Antibody Fv variants against a bacterial damage-inducible protein

Target sequence: MRLILRTSQFKRDVKRLEKRSKDLGKLKDIFLVLARGEELAQRYSDHLLVGQYKGTRECHIEPDWLLIYERTENELILIRTGSHADLFKS

Starting Fv sequence: VH: QVQLVQSGAEVKKPGASVKVSCKAFGYTNGFAKTHWVRQAPGQGLEWVGWIRPGMGEINYAQKFQGRVTMTRDTSISTAYMELSRLRSDDTAVYYCARDRGGLGILPIWGQGTMVTVSS VL: DIQMTQSPSSVSASVGDRVTIACRASESIETDLNWYQQRPGKAPQLLIYAASRLQSGVPSRFSGSGSGTDFTLTINSLQPEDFATYYCQQGDDDTLTFGGGTKLEIK

The site on the damage-inducible protein spanned strands carrying L3, L5, R6, E70, E75, I77, I79 and R80, a helical stretch from S8 to R12, and a loop from G51 to T56. All structures and binding effects described here were predicted by computation, and none was measured. Antibody residues are labelled heavy or light and numbered sequentially along each chain; residues without a chain label belong to the target.

The first variant combined heavy F31S and light D94W. Heavy F31, in CDR-H1, had rested against Y53, I79 and R80, while light D94, in CDR-L3, formed a salt bridge with R12. The pair scored below the start and was dropped. No reliable bound structure emerged, so the loss of aromatic packing and of a charge pair is only a possible explanation.

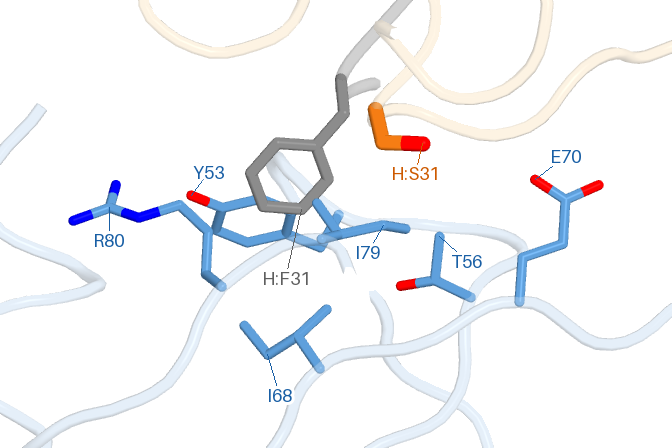
Heavy F31S, with the old side chain in gray, the new one in orange and target residues, including Y53, I79 and R80, in blue. Throughout, dashed lines are the polar contacts of just the one model drawn; the discussion ignores those that don't recur across predictions.

Next came heavy N29H in CDR-H1 and light E30Y in CDR-L1. The asparagine had hydrogen-bonded to E70, and the glutamate had paired with K11. This variant was expected to enhance affinity and became the best design so far. Histidine kept the bond to E70, whereas tyrosine found no lasting contact. The imidazole may suit that carboxylate better than an amide does, but neither mutation was tested alone.

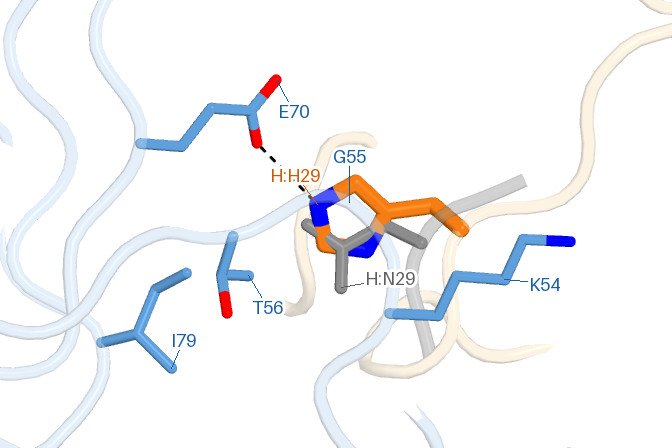
Heavy N29H near target K54, T56 and E70.

Heavy R100K and light D92Y altered a CDR-H3 arginine that paired with E75 and touched I77, and a CDR-L3 aspartate that hydrogen-bonded to S8. Predicted affinity was essentially unchanged, and neither was kept. Lysine preserved the salt bridge and tyrosine bonded to S8 through its backbone, which may explain the tolerance.

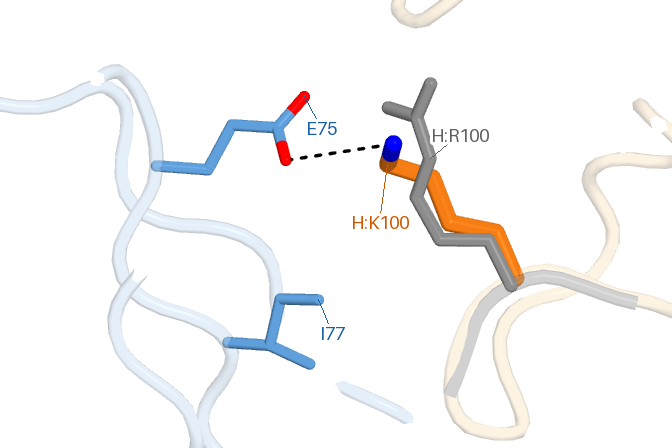
Heavy R100K beside target E75 and I77.

Heavy H29Y replaced the histidine bonded to E70, while light R53F replaced a CDR-L2 arginine lying against L3. The result scored far below the best design so far. Phenylalanine still met L3, but tyrosine lost E70 and only grazed K54. Light D94 also lost its salt bridge to R12, although light D93 gained a bond to the Q9 backbone. The longer phenol may have been unable to reach E70 at a useful angle.

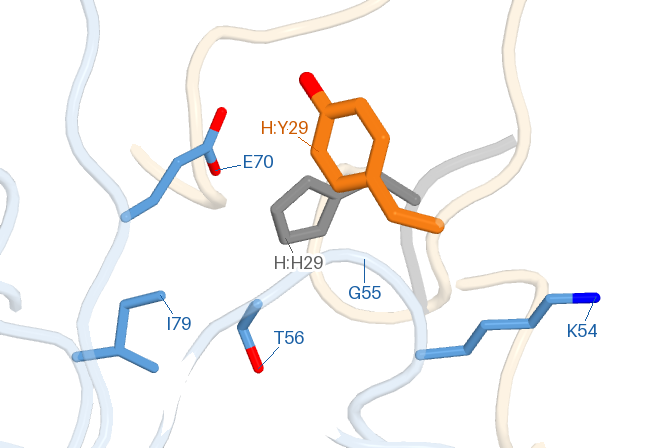
Heavy H29Y with target K54, T56 and E70.

Another variant restored asparagine with heavy H29N, opposite E70, and added light D93S, at a CDR-L3 aspartate that packed against and hydrogen-bonded to S8. It was expected to reduce affinity and was set aside. Asparagine now leaned on T56 without bonding to E70, and serine scarcely reached S8. Either loss could have outweighed a new bond from light D94 to S8.

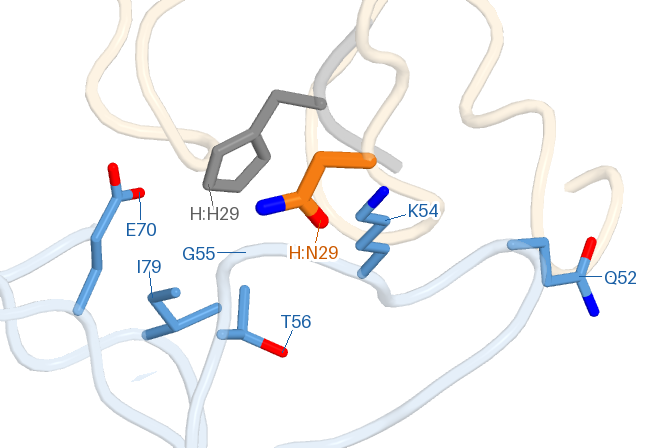
Heavy H29N among target G55, T56 and E70.

Heavy R100K was then paired with light D92H, again changing the arginine at E75 and I77 and the aspartate at S8. This combination scored below the best design so far. Lysine retained both partners, the histidine backbone bonded to S8, and heavy H29 gained contact with T56. Comparison with the earlier lysine variant suggests that histidine suited light position 92 less than tyrosine did, though the contacts do not show why.

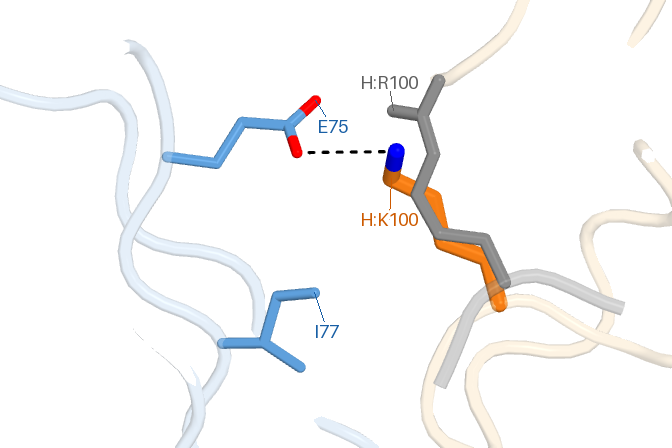
Heavy R100K facing target E75 and I77.

Heavy G101S, made alone, added a side chain to a CDR-H3 glycine that had only brushed T7, E70, I77 and I79. It was expected to enhance affinity greatly and was carried forward. Serine hydrogen-bonded to E70 and sat against I77. It was probably small enough to fill a gap over the strands while giving the carboxylate a hydroxyl partner.

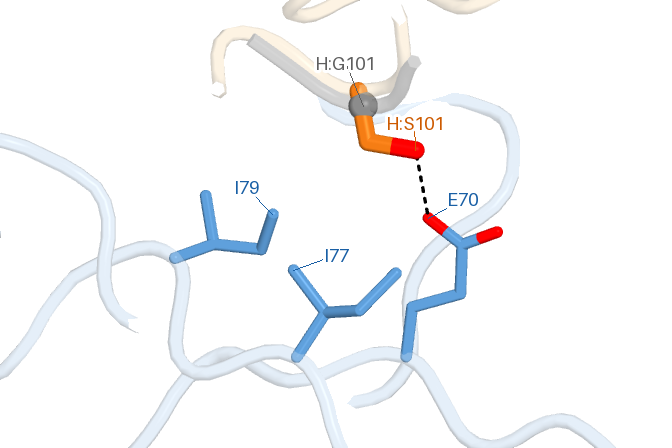
Heavy G101S with target E70, I77 and I79.

Heavy G30H changed a CDR-H1 glycine whose backbone bonded to that of K54. The variant scored below the serine-bearing design and was discarded. Histidine kept that bond, added one to the G51 backbone and contacted Q52 and K54, but heavy F31 lost touch with Q9. Bulk here may have shifted the neighboring ring at a cost that the extra contacts did not repay.

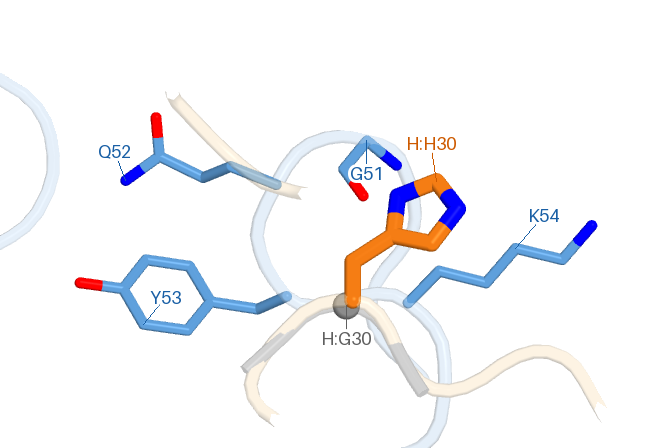
Heavy G30H beside target G51, Q52, Y53 and K54.

Heavy I58T, in CDR-H2, was tried with the reversion light Y30E. Neither outgoing residue had a persistent target contact. The pair scored about level with the best design so far, which stayed in place. Threonine remained unengaged, while glutamate formed a salt bridge with R6. That charge pair may have been too exposed to water to add much.

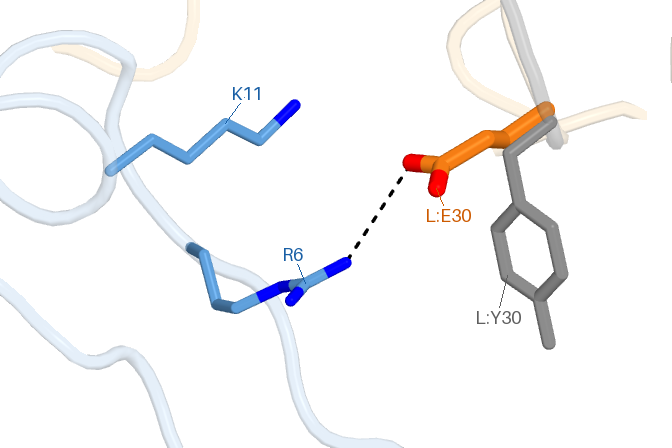
Light Y30E near target R6 and K11.

Heavy G54A in CDR-H2 and heavy G104N in CDR-H3 replaced glycines that had no stable hold on the target. Together they scored above the best design so far, and both were kept. Alanine settled against Q52, and asparagine lightly touched S8. Elsewhere, the light D92 backbone gained a hydrogen bond to K11, and light D94 gained one to S8. Added packing or stiffer loops could account for the gain, which cannot be assigned to either mutation.

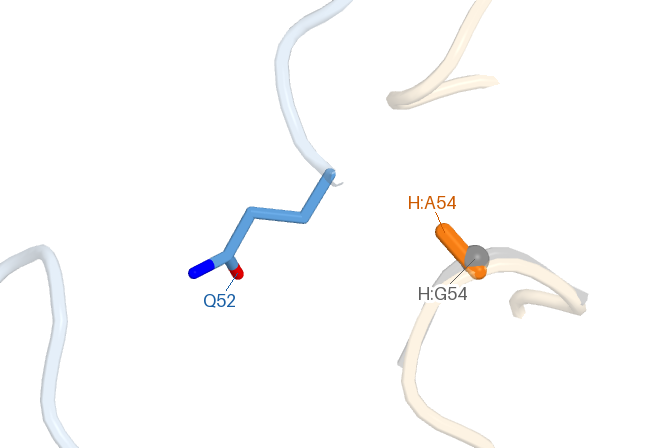
Heavy G54A next to target Q52.

Heavy T28D and heavy G30D put acidic groups into CDR-H1, where threonine had skimmed K54 and glycine had bonded to its backbone. These mutations were expected to reduce affinity. Heavy D28 made no consistent contact, and heavy D30 lay against K54 with neither the backbone bond nor a salt bridge. As with histidine, a side chain at heavy position 30 may have disturbed a loop shape that glycine allowed.

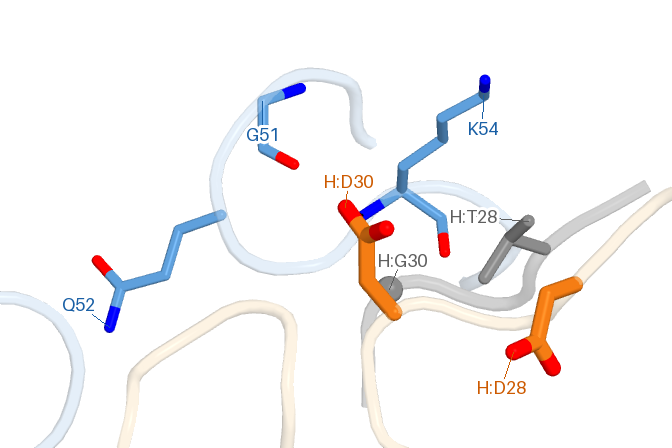
Heavy G30D and heavy T28D with target G51, Q52 and K54.

Tryptophans were introduced by heavy Y27W and heavy L103W. The CDR-H1 tyrosine had contacted K54, and the CDR-H3 leucine had nestled among L5, R6, T7 and I77. A large reduction in affinity was predicted. Heavy W27 reached Q52 and K54, but heavy W103 retained only L5. The heavy G30 backbone bond moved from K54 to Q52, and heavy F31 traded T7 and Q9 for I68. The bulky rings seem to have pushed the loops out of position.

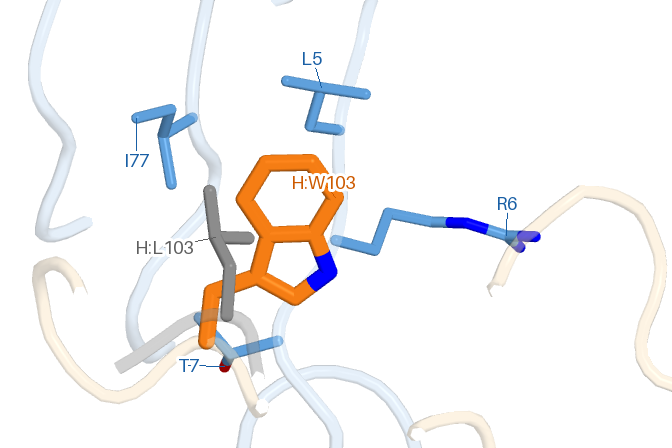
Heavy L103W among target L5, R6, T7 and I77.

Heavy F31Q and heavy S101L exchanged the ring that by now touched T7, Q9, Y53, I79 and R80, and the serine at E70 and I77. This variant scored far below the best design so far. Glutamine bonded to the Q52 backbone but kept only Y53 and I79 as packing partners. Leucine pressed against E70 and I77 with no hydroxyl to offer, and heavy H29 also lost its bond to E70. Reduced packing and a carboxylate stripped of these donors were both plausible costs.

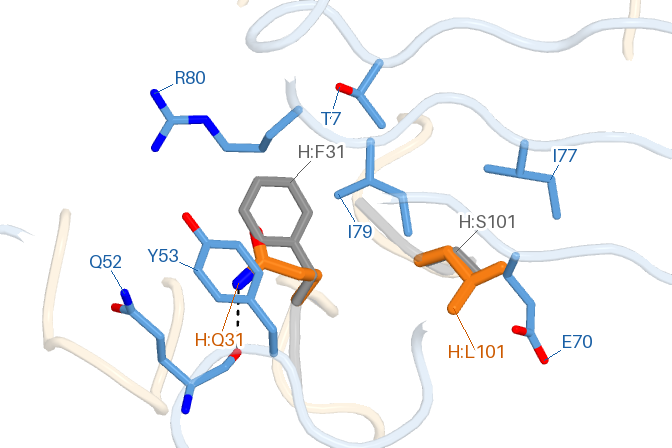
Heavy F31Q and heavy S101L with target Y53, E70, I77 and I79.

Heavy M55Y changed a CDR-H2 methionine resting on Q52, and light D32W changed a CDR-L1 aspartate paired with K11. Affinity was expected to fall. Tyrosine stayed on Q52, while tryptophan lay against L5 and R6, and light D94 lost its bond to S8. The new packing may have been a poor substitute for the K11 salt bridge, although the tyrosine could also have contributed.

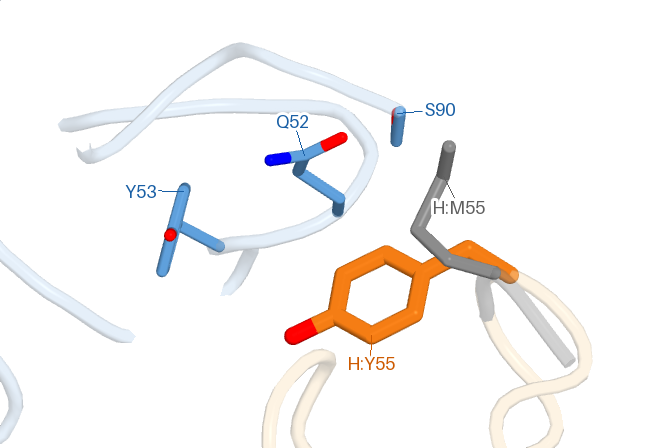
Heavy M55Y near target Q52, Y53 and S90.

Heavy H29S and heavy L103H replaced the histidine bonded to E70 and the leucine set among L5, R6, T7 and I77. They were expected to reduce affinity sharply. Serine made only glancing contact with K54, T56 and E70. The new histidine kept L5, R6 and T7 and bonded to the R6 backbone, but lost I77. Heavy F31 and heavy M55 also lost packing, while heavy Y27 gained bonds to the target loop. Serine was probably too short, and histidine perhaps too polar for the leucine's place.

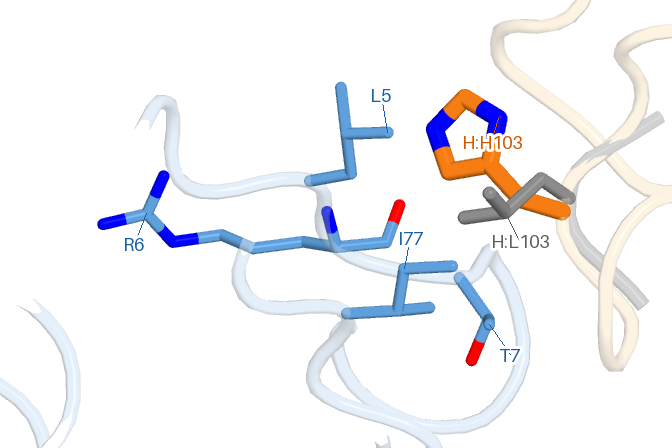
Heavy L103H with target L5, R6, T7 and I77.

The best design overall carried heavy N29H, heavy G54A, heavy G101S, heavy G104N and light E30Y. It scored far above the start, and its interface was modelled with confidence.

Final sequence: VH: QVQLVQSGAEVKKPGASVKVSCKAFGYTHGFAKTHWVRQAPGQGLEWVGWIRPAMGEINYAQKFQGRVTMTRDTSISTAYMELSRLRSDDTAVYYCARDRSGLNILPIWGQGTMVTVSS VL: DIQMTQSPSSVSASVGDRVTIACRASESIYTDLNWYQQRPGKAPQLLIYAASRLQSGVPSRFSGSGSGTDFTLTINSLQPEDFATYYCQQGDDDTLTFGGGTKLEIK

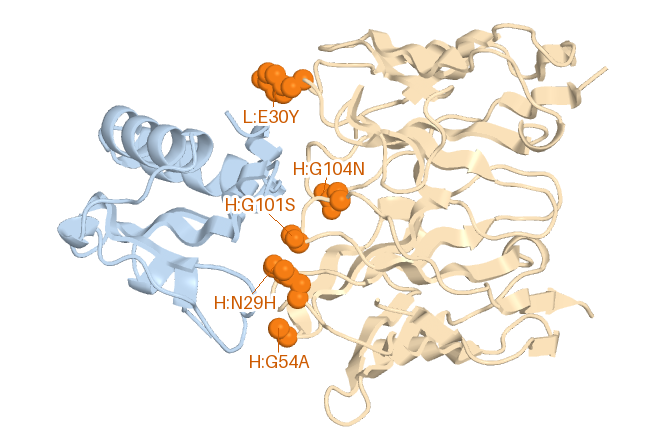
The whole final complex, with the target in pale blue, the binder in pale orange and side chains that differ from the start as orange spheres.

Overall, the predictions favored compact hydrogen-bond donors around E70: serine at heavy 101, the only gain isolated by a single mutation, and probably histidine at heavy 29. Beside them, they favored phenylalanine at heavy 31 against Y53 and I79, leucine at heavy 103 against L5 and I77, and glycine at heavy 30 along the K54 backbone. Alanine at heavy 54 and asparagine at heavy 104 were favored as a pair. Complementary charges completed the modelled interface, with a basic residue at heavy 100 for E75, aspartates at light 32 and light 92 for K11, and aspartate at light 94 for R12.

The predictions argued against histidine at heavy 30. With less certainty, because the mutations came in pairs, they also disfavored aspartate there, tyrosine or serine at heavy 29, polar replacements at heavy 31, leucine at heavy 101, rings at heavy 103, and tryptophan in place of light D32 or light D94.